The target is the single-stranded DNA-binding protein from Acidocella.

Target sequence: MADINQVELMGRLGSDAEIRTTQSGRDVASFSIATDTGWYDKDKGEWRKNLHWHKIVTFQPGLIGVLRDKGKKGVRVIVNGELSYRAWRKDGETTDRSEAEIIVGNDGGINFIDRDRAEPA

Starting nanobody, numbered sequentially along the chain: QVQLVESGGGSVQAGGSLRLSCAASGSTYRIFYMGWYRQAPGKQRELVAAIEYGVGTEYADFVKGRFTISRDNAKNTVYLQMNSLKPEDTAVYYCKAEAVDFGDGIKDYDYWGQGTQVTVSS

The predicted pose of the binder on its target:
């Protein structure tokens, strides 16, 4: 095993997962999740948000099937994937832009957390 | 824009081996599918082998374990190792890539290489 590229995130979907069937009939999916790693600000006596948005993408038909059913705005998930960057160039610019994406492949997963559906203790 | 550059074609005697390369370059959307197709004169272009991220590899029936597709994700390059070549494998071999852009809405794109000639003499 060479290097390690693993990302684990827990957060909520900001909108329903987007699913597209390509011209060749292959499914692809994406969604964004928000993570809030906020803290208590002792000086001001209040909670501070530390909100970040993450783009999650997957090409796995099994996960896409689950996302089609369960990938709704507000749902909390645990995502295990790898960090990747795509480069693109806006028309008229001479430099590439770089955006991070979390790719969920065969070695990763998307686990749906439904605490409202847990049996009462 | 994605450009695909094939290399590794040429002439070989029956039973021989060749290794094709296809490198993707340019401003790159996320490439999730890369594969090889071939077209002999007067015939339709047909799938040879492909790799789809999250799914795996696919081979045409005529390959019968003679060819192996692999991908170097770090270089956006796909390889086709062709062993036990037969005269009927003679064709122009084309690289195909399918890409997606997950920016503002999902968009998909197909790209083709210009082809590399493979000739297998008996």
């Amino acid at each position: 095993m060479a290097d390690i590229n693993q990302v684990e995130l827990m957060g909520r979907l900001g909108s329903d997962a987007e699913i597209r069937t390509t011209q060749s009939g292959r499914d692809v999916a994406s969604f964004s999740i928000a993570t809030d790693t906020g803290w208590y600000d002792k000086d001001k006596g209040e909670w501070r948000k530390n909100l970040h948005w993450h783009k999650i993408v997957t090409f796995q038909p099994g996960l896409i099937g689950v996302l089609r059913d369960k990938g709704k705005k507000g749902v909390r998930v645990i995502v295990n994937g790898e960090l990747s960057y795509r480069a693109w160039r806006k028309d008229g610019e001479t430099t590439d832009r770089s955006e991070a994406e979390i790719i969920v492949g065969n070695d990763g997963g998307i686990n749906f957390i439904d605490r409202d559906r847990a049996e009462p203790a | 824009q994605v450009q695909l550059v094939e290399s590794g074609g040429g002439s070989v005697q029956a039973g021989g081996s060749l290794r094709l390369s296809c490198a993707a370059s340019g401003s790159t959307y996320r490439i999730f599918y890369m594969g090889w197709y071939r077209q002999a004169p007067g015939k339709q272009r047909e799938l040879v082998a492909a790799i789809e991220y999250g799914v795996g590899t696919e081979y045409a029936d005529f390959v019968k374990g003679r060819f192996t597709i692999s991908r170097d994700n770090a270089k956006n390059t796909v390889y086709l190792q062709m062993n036990s070549l037969k005269p009927e494998d003679t064709a122009v071999y084309y690289c195909k890539a399918e890409a997606v852009d997950f920016g503002d809405g999902i968009k998909d794109y197909d790209y083709w290489g210009q082809g590399t000639q493979v000739t297998v003499s008996s």

Every structure here is computed, and every statement about binding is inferred from those structures rather than measured.

The first candidate edits the binder from T to G at position 28, R to L at 30 and V to L at 100. It is expected to enhance affinity and becomes the working design. In CDR1, binder R30 gives up a salt bridge with target E101 and a hydrogen bond to target S84, and the leucine only grazes that area. The backbone of binder G28 now hydrogen bonds to target R86, while binder L100, in CDR3, covers target V28 and F59 as valine did. Glycine's flexibility may help the loop settle, but no edit can be credited alone.

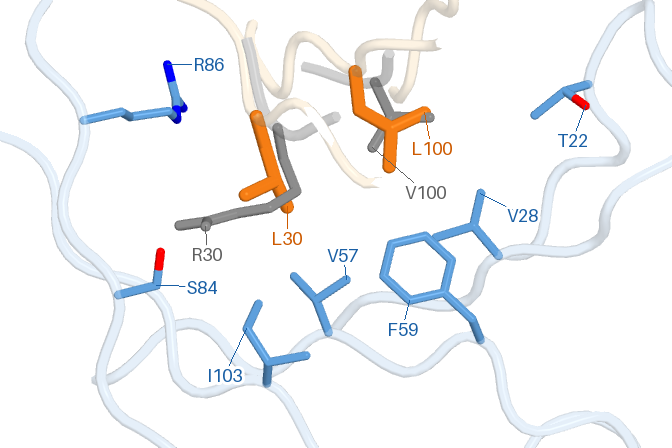
R to L at 30 and V to L at 100 near target V28, F59, S84 and I103, with old side chains gray, new ones orange and target residues blue. Here and below, any dashes link polar atoms that lie close in one sampled model; the description keeps to bonds found in a majority of the models.

Next come two CDR2 edits, E to I at position 52 and Y to R at 53. The model finds this candidate more likely to bind, so both are carried forward. Binder I52 lies against target R26, which the glutamate was hardly reaching. Binder R53 replaces tyrosine's hydrogen bond to target E82 with a salt bridge, hydrogen bonds to target S84 and still rests on target I103. Arginine plausibly suits this spot because its long stem covers nonpolar surface while its tip meets an acid.

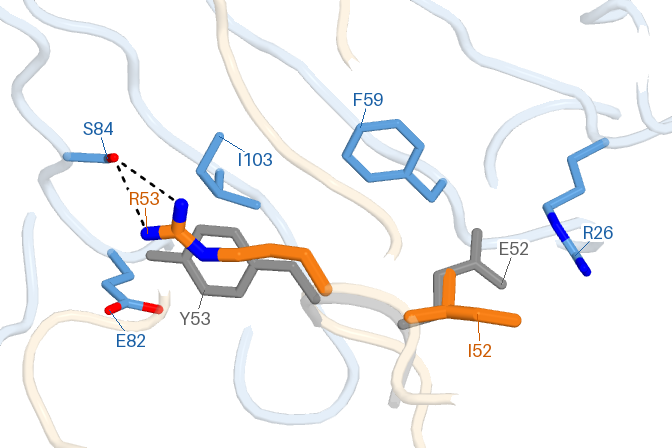
Y to R at 53 and E to I at 52, with target R26, E82, S84 and I103.

With S to N at position 27, L to H at 30 and I to V at 52, predicted affinity drops sharply, and the working design stays. Binder L30 had been packing against target V57 and I103, and binder I52 against target R26. A polar ring and a shorter side chain may serve these contacts poorly, but the model cannot place this candidate reliably, so the cause is uncertain.

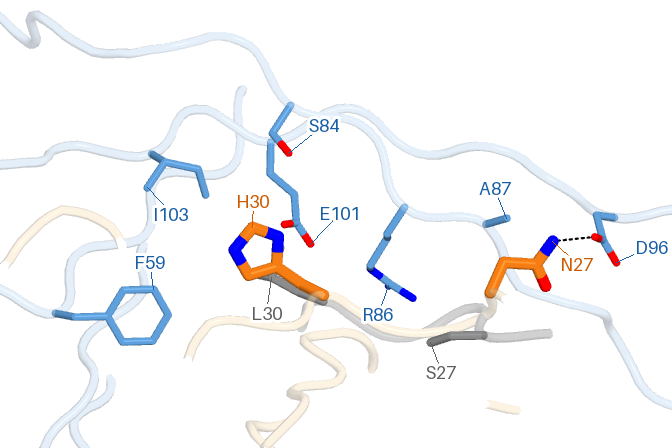
L to H at 30 and S to N at 27, with target F59, A87 and I103.

Changing V to Y at position 55 and G to N at 105 is expected to reduce affinity, and neither edit is kept. Binder V55 sits on target F59 and Q60. Tyrosine trades F59 for target P61, keeping the backbone hydrogen bond to target N106. Binder position 105 only brushes target E18 either way, so the lost hydrophobic contact is the more visible suspect.

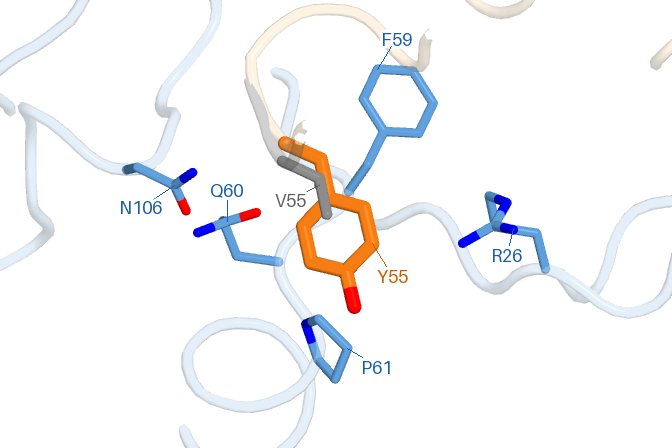
V to Y at 55, with target F59, Q60, P61 and N106.

The candidate with G to S at position 54 and D to E at 110 is less likely to bind, by the model, and is set aside. Binder G54 makes a backbone-to-backbone hydrogen bond with target N106, whereas the serine's backbone bonds to target Q60. Both acids at 110 scarcely reach target Q23. A side chain at 54 may disturb how CDR2 lies on the target.

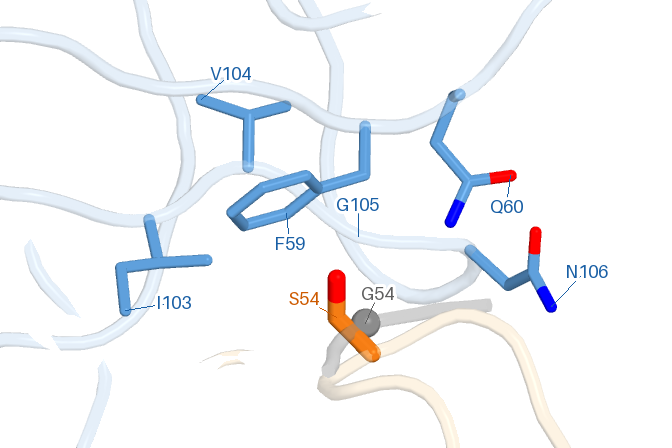
G to S at 54, with target Q60 and N106.

Pairing L to Q at position 30 with G to A at 54 makes predicted binding far less likely, so the working design is unchanged. The edits replace a leucine resting on target V57 and I103 and the glycine bonded to target N106. No trustworthy binding arrangement emerges, leaving no new contacts to compare.

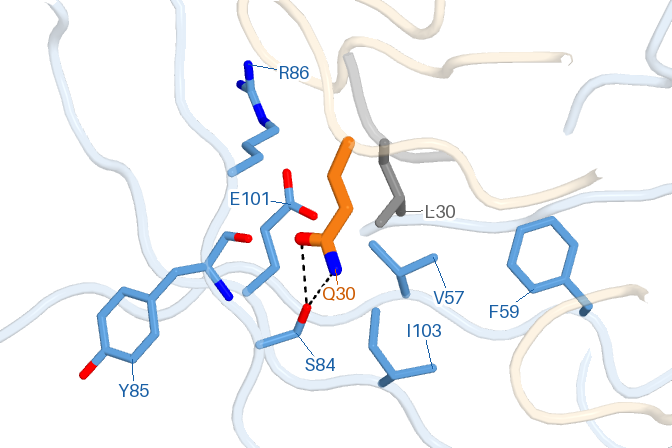
L to Q at 30, with target V57, F59 and I103.

Another candidate combines G to L at position 28, V to H at 55 and E to Q at 58. Expected affinity is about the same, and it is not adopted. Binder L28 keeps the backbone bond to target R86 and adds contact with target W88, so glycine appears not to be essential here. Binder H55 retains its backbone bond to target N106 but leaves target F59 and Q60, and binder Q58 loses a salt bridge with target R26. Gains and losses may cancel.

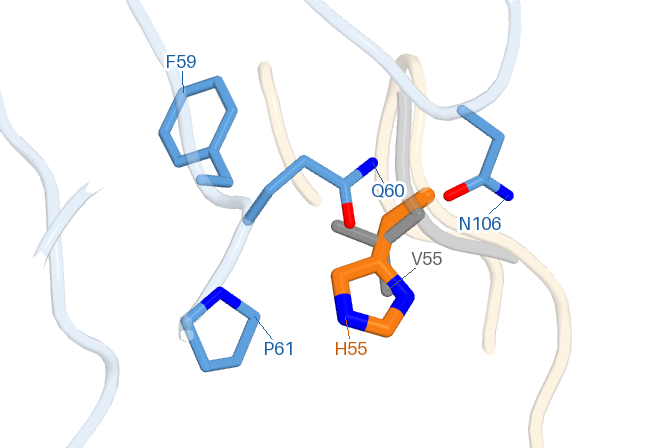
V to H at 55, with target F59, Q60 and N106.

E to Q at position 58, I to N at 106 and D to I at 110 leave the modelled chance of binding essentially level, and the working design stands. Binder N106 exchanges isoleucine's packing on target E18, R20 and V28 for a side-chain hydrogen bond to E18, keeping a backbone bond to R20. Binder I110 settles against target Q23. The salt bridge from binder 58 to target R26 again disappears without a net cost, suggesting that it is dispensable.

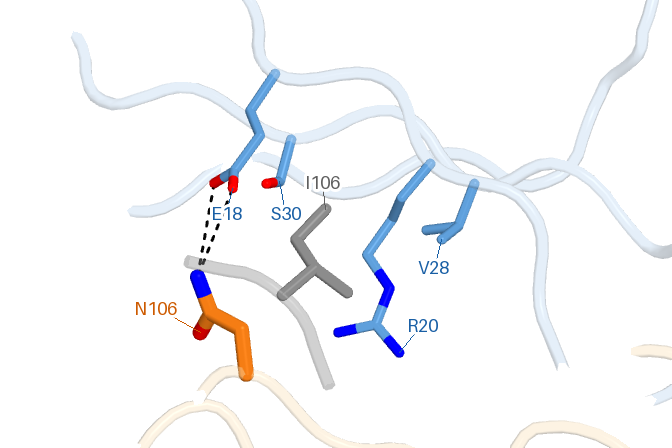
I to N at 106, with target E18, R20 and V28.

The edits L to K at position 30, I to Y at 52 and D to N at 110 are expected to reduce affinity greatly and are dropped. Binder K30 leaves target V57 and I103 for target W88, bringing its positive charge close to target R86. Binder R53 also loses its salt bridge with target E82. Binder Y52 and N110 gain hydrogen bonds to target R26 and Q23 respectively, which apparently cannot offset the repulsion and lost contacts.

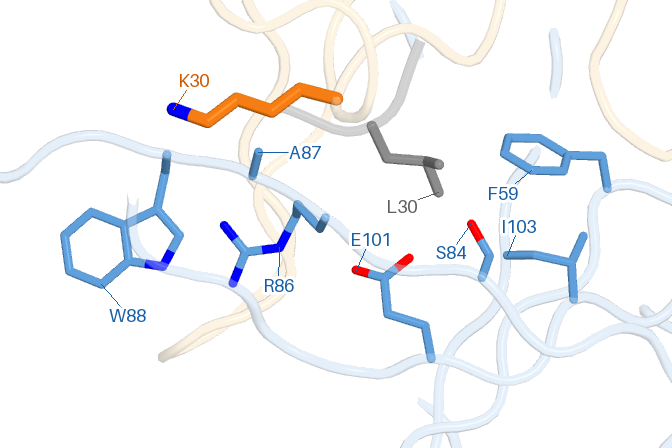
L to K at 30, with target R86, W88 and I103.

With G to I at position 28, Y to S at 29 and R to Y at 53, the model judges binding much less likely, and the working design is retained. Binder I28 contacts target W88 but lacks the backbone bond to target R86, which binder position 29 hardly meets in either form. Binder Y53 still reaches target E82, S84 and I103, but a neutral hydroxyl cannot form a salt bridge. This fits a preference for arginine, though the CDR1 edits may share the blame.

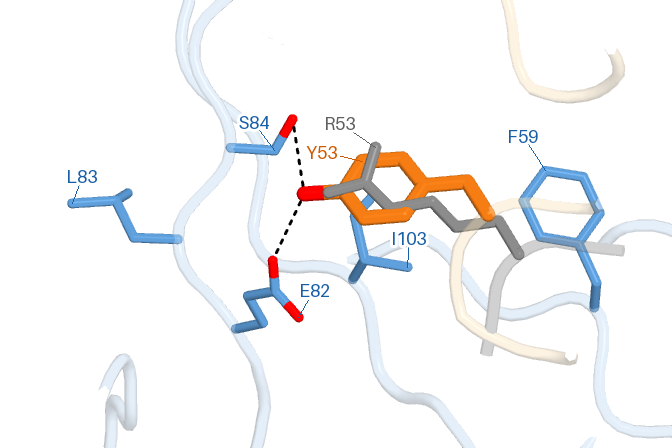
R to Y at 53, with target E82, S84 and I103.

Now take S to N at position 27, Y to F at 29 and D to R at 101. These are expected to enhance affinity, and all enter the working design. Where serine merely skimmed target A87, binder N27 lies against target W88 and R89 and hydrogen bonds to the R89 backbone, a natural use of its amide. Binder F29 remains marginal, and position 101 has no stable contact before or after. Elsewhere, binder F32 regains target R26, and binder D110 engages target Q23 and S24. N27 is the most visible contributor, although it did not rescue the earlier candidate carrying H30 and V52.

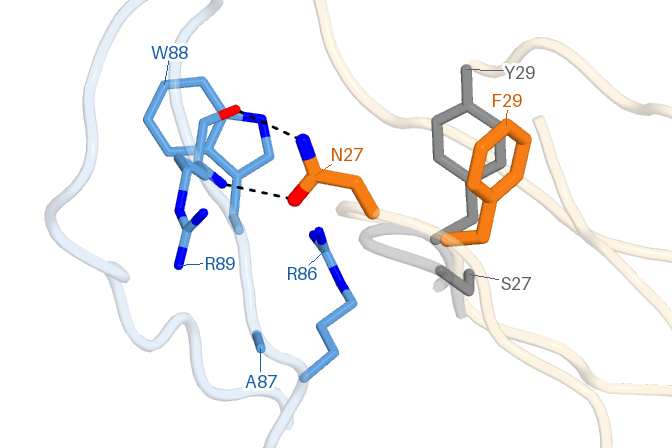
S to N at 27 and Y to F at 29, with target R86, A87, W88 and R89.

A large predicted loss of affinity follows F to Y at position 29, G to N at 54 and L to F at 100, so none is kept. Binder Y29 stays peripheral. Binder N54 preserves its backbone bonds and adds target E82 and I103, while binder F100 adds target R86. However, binder G28 loses its bond to R86, binder L30 leaves I103, and binder F32 leaves target R26. The bulkier residues may gain contacts by displacing CDR1.

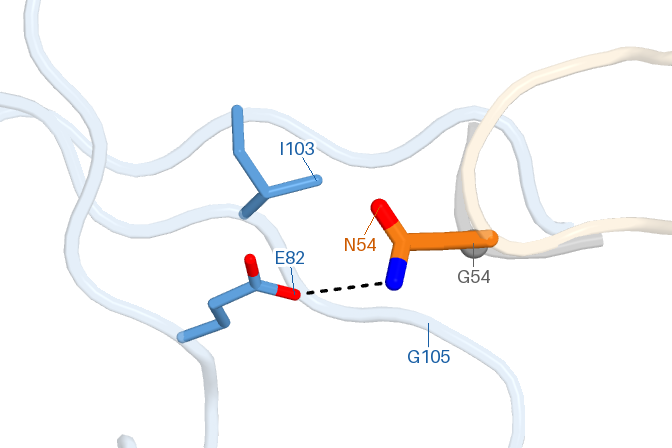
G to N at 54, with target E82, I103 and G105.

Editing F to L at position 32 and K to R at 96 makes binding far less likely in the model, and the working design holds. Binder F32 spans target R26 and F59, whereas leucine reaches only F59. Binder R96 loses lysine's hydrogen bond to target S24, and binder E98 loses its salt bridge with R26. Although the unfavorable closeness of binder K96 to R26 goes too, the weakened hold on that arginine probably matters more.

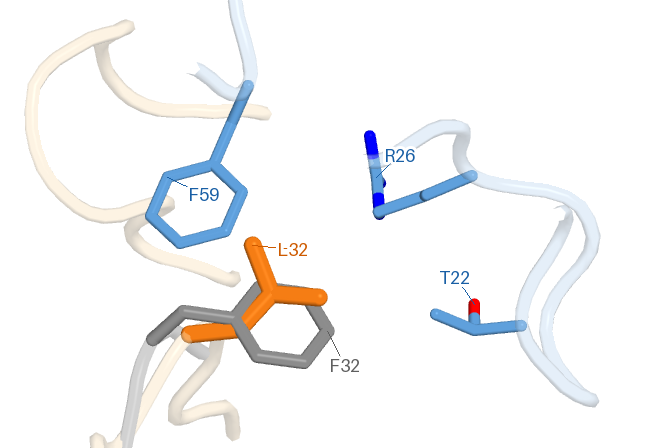
F to L at 32, with target T22, R26 and F59.

The combination of F to R at position 32, Y to G at 33 and K to R at 107 is expected to weaken affinity severely and is discarded. Binder R32 still touches target R26 and F59 and bonds to the backbone of target D27, but it puts like charges together. Binder G33 cannot replace tyrosine's packing on R26, and position 107 stays at the fringe of target R20. Binder R53 also loses target E82 and S84. Aromatic rings seem better neighbors for R26 than another cation or a gap.

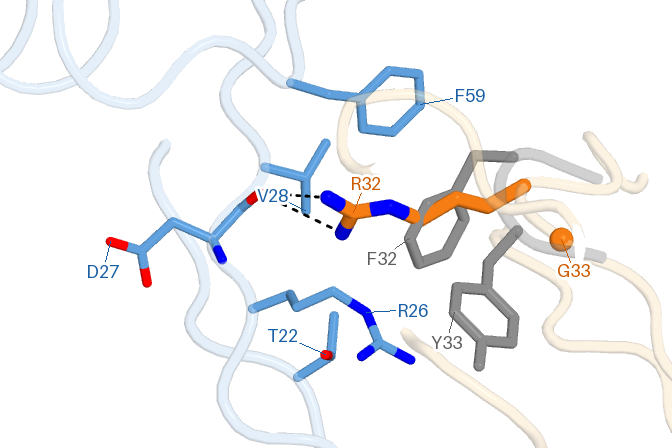
F to R at 32 and Y to G at 33, with target R26, D27 and F59.

Restoring two starting residues, N to S at position 27 and L to R at 30, sharply lowers the predicted chance of binding, so both reversions are rejected. Binder S27 touches target W88 but loses target R89. Binder R30 recovers its bonds to target E101 and S84 while giving up leucine's packing on target F59 and I103, and binder D110 loses target Q23 and S24. A restored salt bridge evidently need not repay the contacts lost alongside it.

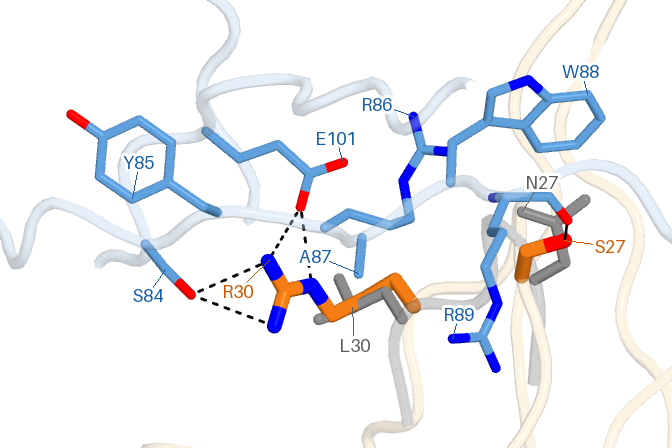
L to R at 30 and N to S at 27, with target S84, W88, R89 and E101.

In CDR3, R to T at position 101, F to H at 102 and D to L at 110 are expected to reduce affinity markedly, and the working design remains. Binder T101 gains a backbone bond to target R86 as binder G28 loses its own. Binder H102 contacts target W88 instead of target K55 and V57, where phenylalanine sat. Binder L110 still touches target Q23 but loses the hydrogen bond to target S24. The more polar ring at 102 may fail to hold the loop in place.

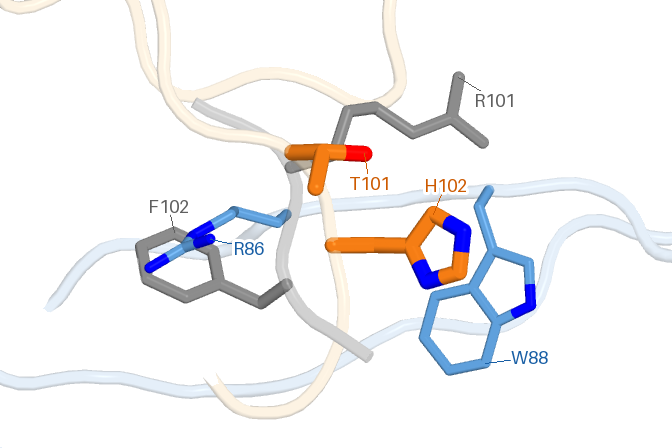
F to H at 102 and R to T at 101, with the old binder laid onto the new pose beside target R86 and W88.

The best design overall is the working design that acquired N27, F29 and R101, and it also carries G28, L30, I52, R53 and L100. Its interface is predicted with confidence, and the model finds it far more likely to bind than the starting nanobody.

Final sequence: QVQLVESGGGSVQAGGSLRLSCAASGNGFLIFYMGWYRQAPGKQRELVAAIIRGVGTEYADFVKGRFTISRDNAKNTVYLQMNSLKPEDTAVYYCKAEALRFGDGIKDYDYWGQGTQVTVSS

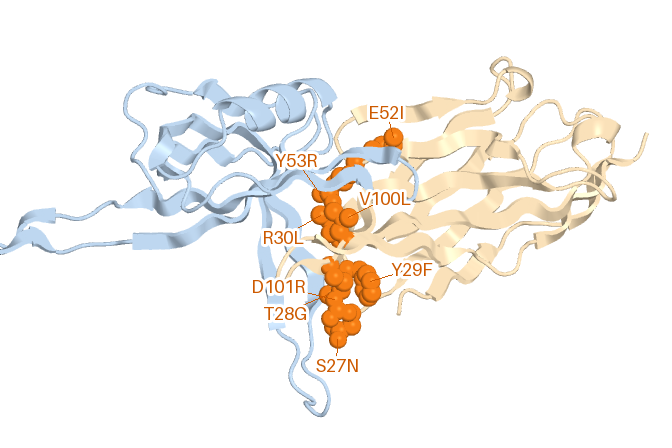
The whole final complex, with the target pale blue, the binder pale orange and side chains that differ from the start as orange spheres.

For this target, the predictions favor nonpolar cover over its V28, V57, F59 and I103, supplied by binder L30, F32, V55, L100 and F102. Around target R26 they favor aromatic residues at binder 32 and 33 and an acid at 98. Arginine at binder 53 complements target E82, asparagine at 27 reaches target W88 and R89, and binder D108, never edited, pairs with target R20. Backbone bonds from binder 28 to target R86 and from binder G54 to target N106 appear worth preserving, while binder 58 and 106 seem more tolerant.

Since edits always come in groups, each preference is an inference. The predictions argue against polar or charged residues at binder 30, a positive charge at 32, anything larger than glycine at 54, and new contacts won at the expense of the hydrophobic patch.